# Editing a minibinder against a Halomicroarcula response regulator

The target was a response regulator from Halomicroarcula.

Target sequence: MGCVEVGTGSSDAGESHRVLVVDDNQALAAVVAESLEQIDSELRTSCTTEPADALRRLREGCVDCLVTDYEMPDLDGLALVDRDGTDTPFVVFTQRRDDGIARAVADRGGAYLRKGASREQYRRLATLVRDQLGR

Starting binder sequence: DESRKKLIKIIEIMIALMILIIEFFLEDDDDKDDKDEDYEFIKDQMRLIIRAHNIKDKEILKDILSFFREIYKELKEIKKKQ

This is the structural model for those sequences.
């Protein structure tokens, strides 16, 4: 089902922000997406395991912020951002503890956060998403 | 064939649950409390993992969930004593 101009639209839904979560593990992508919504009710999340699907959604203009893992087969999270081309704000949320990755993310205007499963880590993630949306 | 596909999905669930637990206990102890709030949050994440694979055999899924909840509790106790 394609993404129809939802960010423009209907005032019925109120002022929610659409966040796309990309992770090659389907269950973990769903966990990140749902956990974000649980922490911050103004975020409306969806997820995908497919970089091609992510690029399609980004180019259709239905994503207000991208949350992506870094380590994914075939196309890592920064390569995804580079191919996106839409200036969509983004957060890289990854197990990888690497100052080089954090710098590469910052150079591209994104935010970096190390993966974790605690409520506090998801509060941090939501804060970074909101910061990115304010840009 | 169906039995093999079901077994593969069960293995994927168990791997995802183990990843979840590992991610939680390998987090830096910045100010992560050992509060009941984290346990309830992790339990919800475990349920999401179970549902993501859409397996209909609820008894097997209950057993898997119970097993990983016990693993979480044991690891929490071990870490608390350190």
């Amino acid at each position: 089902m394609g993404c129809v101009e939802v960010g423009t639209g209907s005032s019925d839904a109120g002022e929610s922000h659409r966040v796309l979560v990309v992770d090659d593990n389907q269950a973990l992508a769903a966990v990140v997406a749902e956990s974000l919504e649980q922490i911050d009710s103004e975020l409306r999340t969806s997820c995908t395991t497919e970089p091609a699907d992510a690029l399609r959604r980004l180019r259709e203009g239905c994503v207000d912020c991208l949350v992506t893992d870094y380590e994914m087969p075939d196309l890592d999270g920064l390569a995804l951002v580079d191919r996106d081309g839409t200036d969509t704000p983004f957060v890289v949320f990854t197990q990888r503890r690497d100052d080089g990755i954090a710098r590469a993310v910052a150079d591209r205007g994104g935010a970096y956060l190390r993966k974790g499963a605690s409520r506090e880590q998801y509060r941090r993630l939501a804060t970074l998403v909101r910061d990115q949306l304010g840009r | 064939d169906e039995s093999r596909k079901k077994l593969i999905k069960i293995i994927e669930i168990m791997i995802a649950l183990m990843i979840l637990i590992i991610e939680f206990f390998l987090e830096d102890d910045d100010d992560k409390d050992d509060k009941d709030e984290d346990y309830e949050f992790i339990k919800d994440q475990m349920r999401l993992i179970i549902r993501a694979h859409n397996i209909k055999d609820k008894e097997i899924l209950k057993d898997i969930l119970s097993f990983f909840r016990e693993i979480y509790k044991e690891l929490k106790e071990i870490k608390k004593k350190q």

Every structure and outcome described here was computed, and none was measured.

## The first helix and the loop beyond it

Round 1 put glutamine in place of the binder's Glu27 and phenylalanine in place of Ile49. Glu27, in a loop, hydrogen-bonded to the target's Ser118 side chain and the backbone of Ala117 and Ser118. Ile49, on the second helix, rested against target Ala27 and Val31.

Predicted affinity was far lower, so the starting design remained the reference, the best so far and the basis for further edits. The variant had no reliable binding pose. Glutamine may have weakened the hydrogen bonds, or the larger ring may have crowded the target helix.

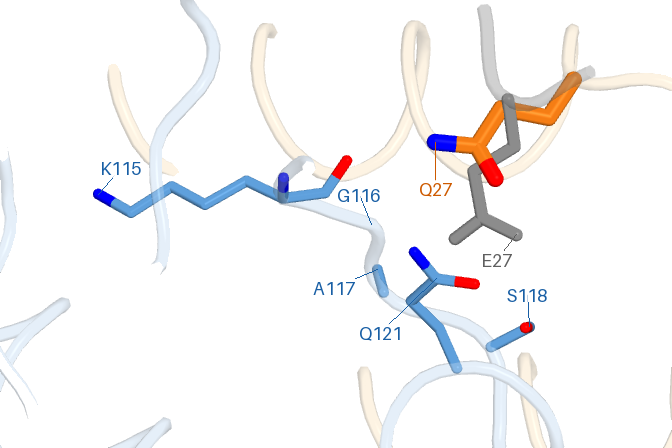
Glutamine (orange) in place of Glu27 (gray) near target Ala117 and Ser118 (blue), with the variant overlaid on the reference pose. Only one of the repeated predictions is pictured each time, with dashes for its possible hydrogen bonds; the discussion ignores those that don't recur across predictions.

Round 2 tried proline in place of Ala16 and phenylalanine in place of Leu20, both on the first helix. Ala16 only grazed target Ala27 and Leu28, as Leu20 did target Ala117. The variant was predicted to bind far more weakly and could not be placed with confidence. Proline lacks the backbone NH that helical hydrogen bonding needs, so distortion was plausible, though phenylalanine's bulk could also have mattered.

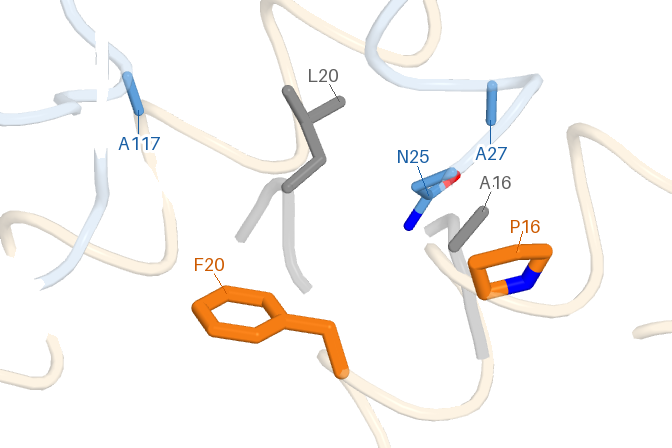
Proline in place of Ala16 and phenylalanine in place of Leu20, near target Asn25, Ala27 and Ala117.

Round 3 combined tryptophan in place of Ile19, tyrosine in place of the hydrogen-bonding Glu27 and leucine in place of Gln45. Ile19 lay against target Leu28. Gln45, on the second helix, touched target Val31 and hydrogen-bonded to Ser35 and the Ala117 backbone.

Predicted affinity decreased sharply, and the pose was uncertain. Adding two large rings while removing two polar anchors probably disturbed the fit.

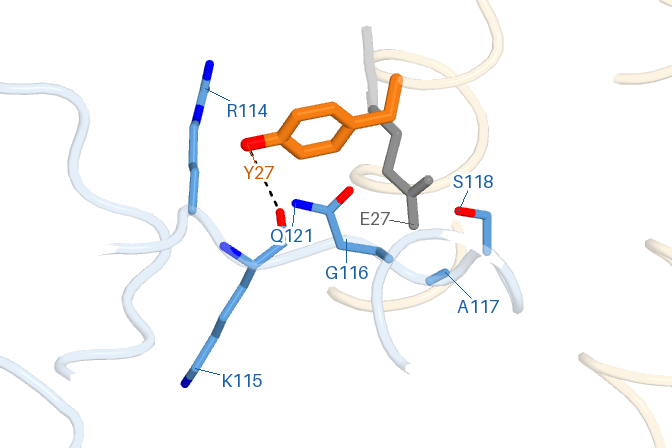
Tyrosine in place of Glu27, beside target Arg114 through Ser118.

Round 4 introduced glutamine in place of Glu23, which met target Lys115 from the first helix, and alanine in place of Asp30, a loop residue that brushed target Arg124.

Predicted affinity was higher, and both edits entered the reference. Gln23 touched target Gly116 as well as Lys115, while Ala30 had no lasting contact. The added packing may have helped, as might removing two charges from a very acidic stretch of the binder.

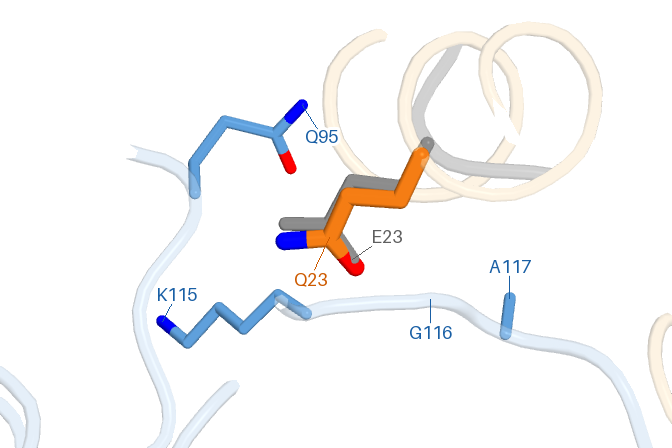
Glutamine in place of Glu23, near target Lys115 and Gly116.

In round 5 came serine in place of Gln23, glycine in place of Phe24 and leucine in place of Ile42. All three faced one target loop: Gln23 at Lys115 and Gly116, Phe24 at Ala117 and Ser118, and Ile42 at Ala117.

The edits were predicted to destabilize the complex severely, and no dependable pose emerged. Exchanging a ring for glycine could have left a hole and loosened the first helix, although that edit was not tested alone.

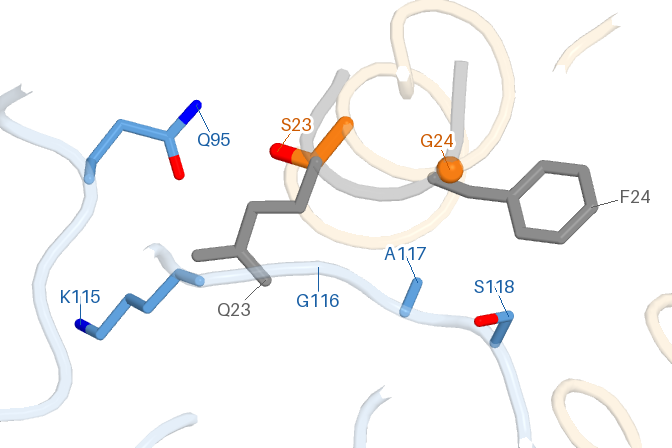
Serine in place of Gln23 and glycine in place of Phe24, along target Lys115 through Ser118.

## The second helix and the edges of the interface

Round 6 placed asparagine in place of Asp29, a loop residue without a steady target partner, and isoleucine in place of Leu48, which leaned on target Val31 and Glu34.

This design was predicted to bind more tightly and became the reference. Ile48 kept both contacts and added target Ala30, Asn29 remained unengaged, and binder Phe41 lost touch with target Gln38. Isoleucine's branching may have suited the target helix better, though the loop's reduced charge could also have contributed.

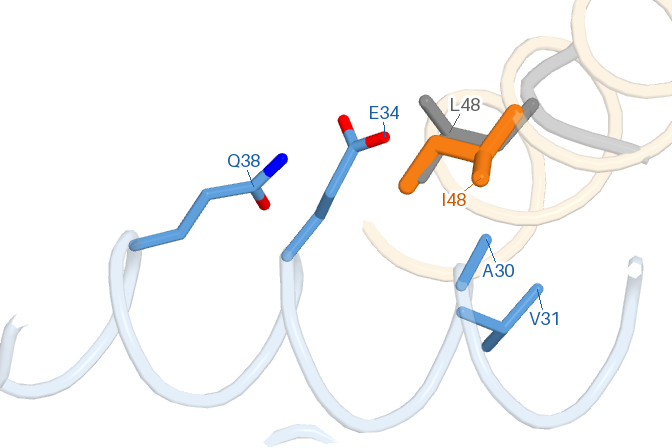
Isoleucine in place of Leu48, facing target Ala30, Val31 and Glu34.

Round 7 tested aspartate in place of Glu27, still bonded to target Ala117 and Ser118, and glutamate in place of Ala52, which sat against target Ala27.

Predicted affinity was about the same, and neither edit was kept. Asp27 preserved the hydrogen bonds, suggesting that a shorter acid could do the job. Glu52 hydrogen-bonded to target Gln26 but approached the like charge of Glu34. Elsewhere, binder Asn29 gained a bond to target Gln121, while binder Gln45 lost its bond to Ser35. Gains and losses may have cancelled.

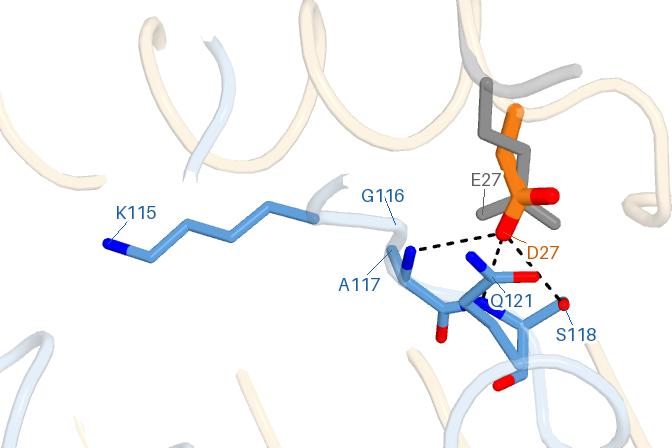
Aspartate in place of Glu27, beside target Gly116, Ala117 and Ser118.

Round 8 brought alanine in place of Gln23, by now resting only on target Gly116, and phenylalanine in place of Leu26, which skimmed target Arg114.

Predicted affinity decreased. Both new residues kept the old contacts, which left the result largely unexplained. Binder Gln45 lost its bond to target Ser35, but that had also happened in round 7 without a net cost.

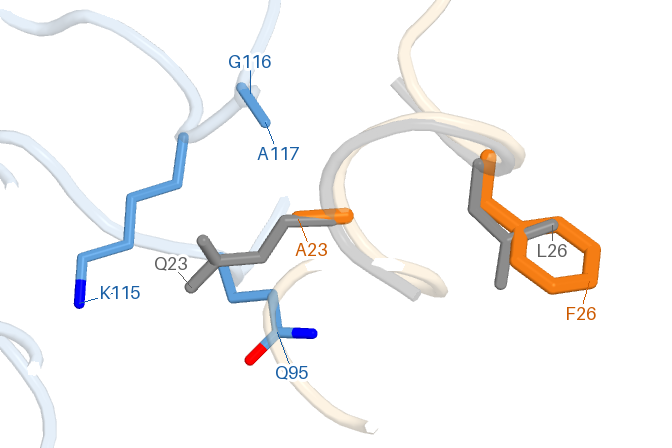
Alanine in place of Gln23 and phenylalanine in place of Leu26, with target Gln95, Lys115 and Gly116.

Round 9 used isoleucine in place of Phe24, which covered target Ala117 and Ser118, and glutamate in place of Asp28, which formed salt bridges from the loop to target Arg97 and Arg114.

Predicted affinity was essentially unchanged, so the reference stood. Glu28 retained both bridges, while Ile24 touched only Ala117. Binder Gln45 again lost its Ser35 bond, but binder Phe41 and Ala52 gained contacts. Conserving the charge and the hydrophobic character probably made these edits tolerable.

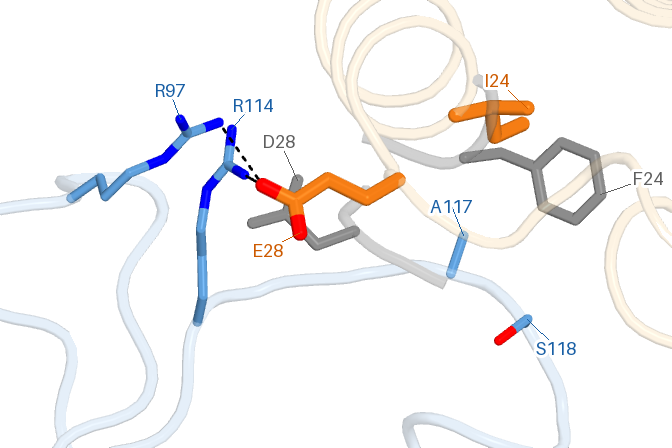
Glutamate in place of Asp28 and isoleucine in place of Phe24, with target Arg97, Arg114, Ala117 and Ser118.

## Around the target's Ala117, Ser118 and Arg119

Round 10 put asparagine in place of Glu27, threonine in place of Asp38 and leucine in place of Gln45. Glu27 and Gln45 both hydrogen-bonded to the backbone of target Ala117, while Asp38, on the second helix, lightly touched target Ser118 and Arg119.

Predicted affinity was much lower, with no trustworthy pose to inspect. Asparagine lacks the acid's charge and leucine's side chain cannot hydrogen-bond, so the hold on the target loop may have weakened from both sides.

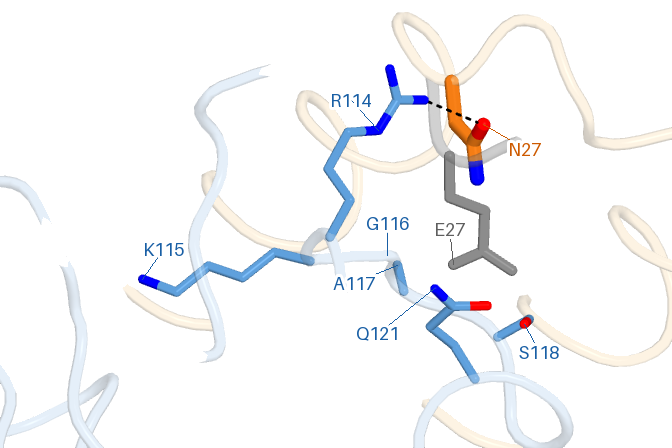
Asparagine in place of Glu27, near target Gly116 through Ser118 and Gln121.

Round 11 paired glutamine in place of Glu27, the partner of target Ala117 and Ser118, with isoleucine in place of Glu37, which formed a salt bridge with target Arg119.

The pair was predicted to destabilize the complex greatly. Gln27 kept the other hydrogen bonds but lost the one to the Ser118 backbone. Ile37 made no stable contact, binder Asp38 took over the Arg119 bridge, and binder Phe41 slipped off Ala117. A carboxylate accepts hydrogen bonds through both oxygens, which likely suited this loop better than an amide, though losing Glu37 may also have hurt.

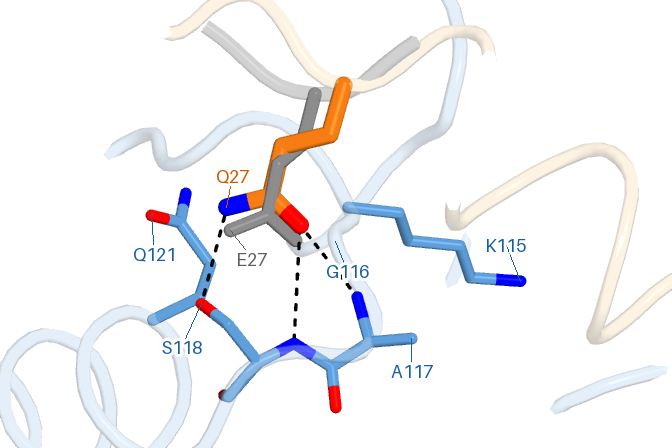
Glutamine in place of Glu27, next to target Gly116, Ala117 and Ser118.

Round 12 tried aspartate in place of Gln23, histidine in place of Phe41 and leucine in place of Asp44. Gln23 touched target Gly116, and Asp44 scarcely reached target Gln38. Phe41, on the second helix, nestled among target Ile39, Ala117, Ser118, Arg119 and Tyr122.

The variant was predicted to bind much more weakly. His41 retained only Arg119 and Tyr122, and binder Gln45 lost its Ser35 bond. Asp23 hydrogen-bonded to target Gln95 and Leu44 settled against Gln38, but these gains may have been outweighed by the smaller, more polar ring filling the pocket poorly.

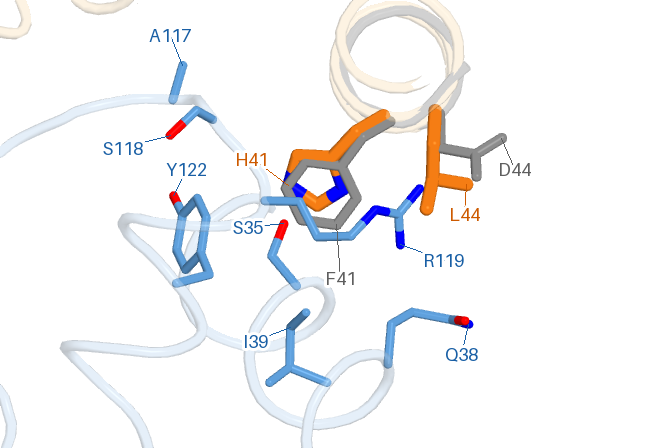
Histidine in place of Phe41 and leucine in place of Asp44, with target Gln38, Ile39, Arg119 and Tyr122.

Round 13 introduced glutamine in place of Glu27, methionine in place of Phe41 and histidine in place of Gln45. The old residues converged on target Ala117, Phe41 by packing and the others by hydrogen bonds.

Predicted affinity decreased steeply, and the binder's position was unresolved. Changing charge, shape and hydrogen bonding around one patch probably undid the fit, but no single edit could be blamed.

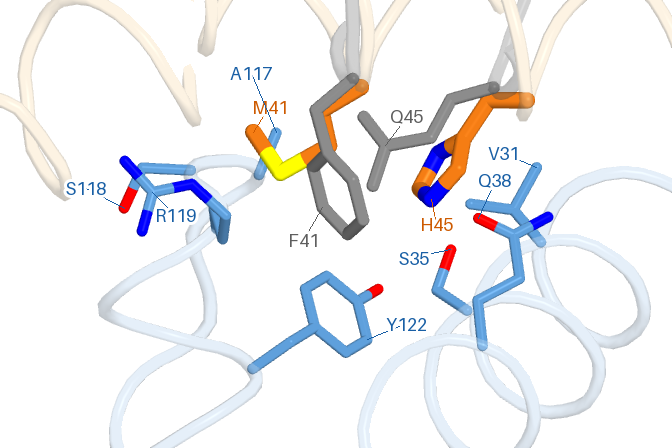
Methionine in place of Phe41 and histidine in place of Gln45, overlaid on the reference pose near target Val31, Ser35, Ala117 and Tyr122.

## Polar contacts around the core

Round 14 combined aspartate in place of Ala16, aspartate in place of Glu27 and glutamate in place of Asp28. Ala16 made only glancing contact with target Ala27 and Leu28, Glu27 held target Ala117 and Ser118, and Asp28 paired with target Arg97 and Arg114.

Predicted affinity increased, and all three edits joined the reference. Asp16 hydrogen-bonded to target Asn25, Asp27 kept its bonds and also touched target Gln121, and Glu28 maintained the salt bridges. Binder Asn29 now engaged target Glu120 and Gln121. Since each loop edit had appeared in a neutral round, the Asn25 bond was a plausible source of the gain, although the loop edits may have worked together.

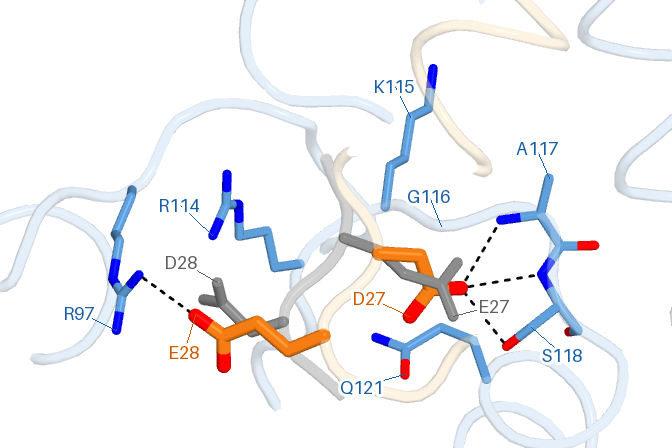
Aspartate in place of Glu27 and glutamate in place of Asp28, with target Arg97, Arg114, Ser118 and Gln121.

Round 15 tested tyrosine in place of Phe24 and alanine in place of Asp38. Phe24 lay over target Ala117 and Ser118, and Asp38 now pressed against Ser118 and hydrogen-bonded to the backbone of target Arg119.

Predicted affinity was far lower, and no convincing pose was found. Tyrosine's hydroxyl may have lacked room or a partner, and alanine could not have supplied aspartate's hydrogen bond.

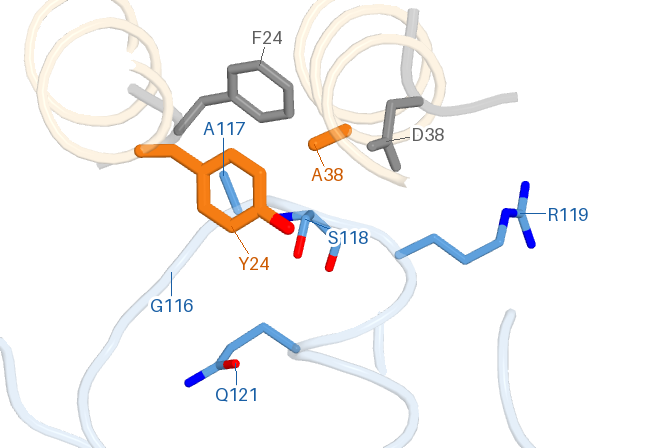
Alanine in place of Asp38 and tyrosine in place of Phe24, overlaid on the reference pose beside target Ala117 through Arg119.

Round 16 brought histidine in place of Ala30, tryptophan in place of Asp44 and asparagine in place of Ile48. Ala30 and Asp44 had marginal contacts with target Ser118 and Gln38, respectively, whereas Ile48 covered target Ala30, Val31 and Glu34.

The design was predicted to bind more weakly. His30 stayed peripheral, and Trp44 spread over target Glu34, Ser35 and Gln38. Asn48 hardly reached the helix, while binder Ile42 and Ile49 lost target Ala117 and Ala27, respectively. The lost hydrophobic packing probably outweighed whatever tryptophan added.

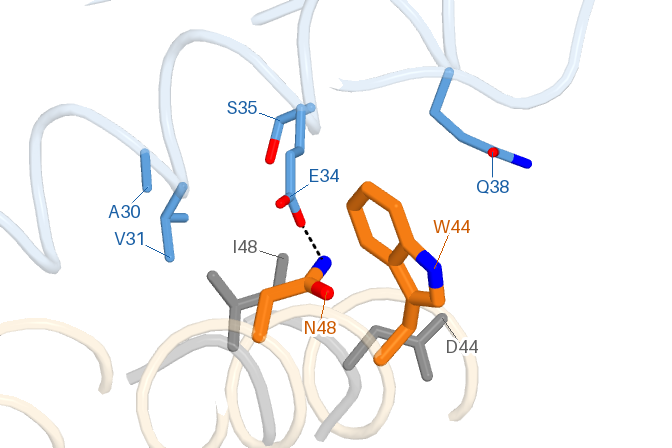
Asparagine in place of Ile48 and tryptophan in place of Asp44, along target Val31, Glu34, Ser35 and Gln38.

Round 17 put glutamate in place of Lys5, which had no persistent target contact, and aspartate in place of Leu26, which grazed target Gln95 and Arg114.

Predicted affinity stayed about level, and the reference was retained. Glu5 remained unengaged, while Asp26 formed a salt bridge with Arg114. That arginine already had binder Glu28 as a partner, which may explain why another acid added little.

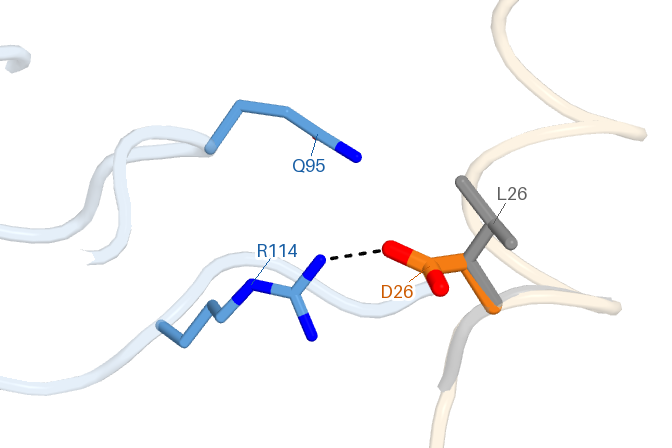
Aspartate in place of Leu26, near target Gln95 and Arg114.

## The whole interface

The best design came from round 14, with a confidently modelled interface and far higher predicted affinity than the start. It carried Asp16, Gln23, Asp27, Glu28, Asn29, Ala30 and Ile48.

Final binder sequence: DESRKKLIKIIEIMIDLMILIIQFFLDENADKDDKDEDYEFIKDQMRIIIRAHNIKDKEILKDILSFFREIYKELKEIKKKQ

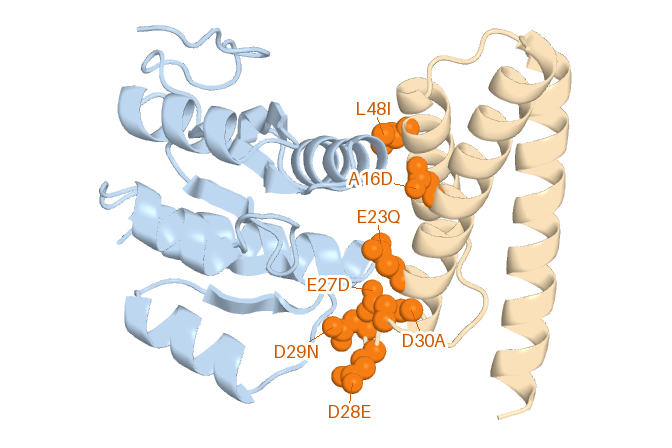
The final complex, with the target pale blue, the binder pale orange and side chains that differ from the start as orange spheres.

Because edits always came in groups, each position's preference is an inference. Above all, the predictions favored an acid at binder position 27 to accept hydrogen bonds from target Ala117 and Ser118. Aspartate and glutamate both served, while every variant with a neutral residue there had far lower predicted affinity.

Around that anchor, they favored hydrophobic binder side chains: phenylalanine at 41 in the pocket by target Ile39 and Tyr122, phenylalanine or isoleucine at 24, and isoleucine at 48 against target Val31, supported by Ile19, Ile42 and Ile49. The favored polar contacts came from an acid at 28 facing target Arg97 and Arg114, aspartate at 16 beside target Asn25, and the retained Asp38 and Gln45.

The predictions argued against combinations that put proline or glycine in the first helix, made positions 41 or 48 polar, or replaced Gln45. Extra contacts at the rim did not appear to repay lost packing in the core.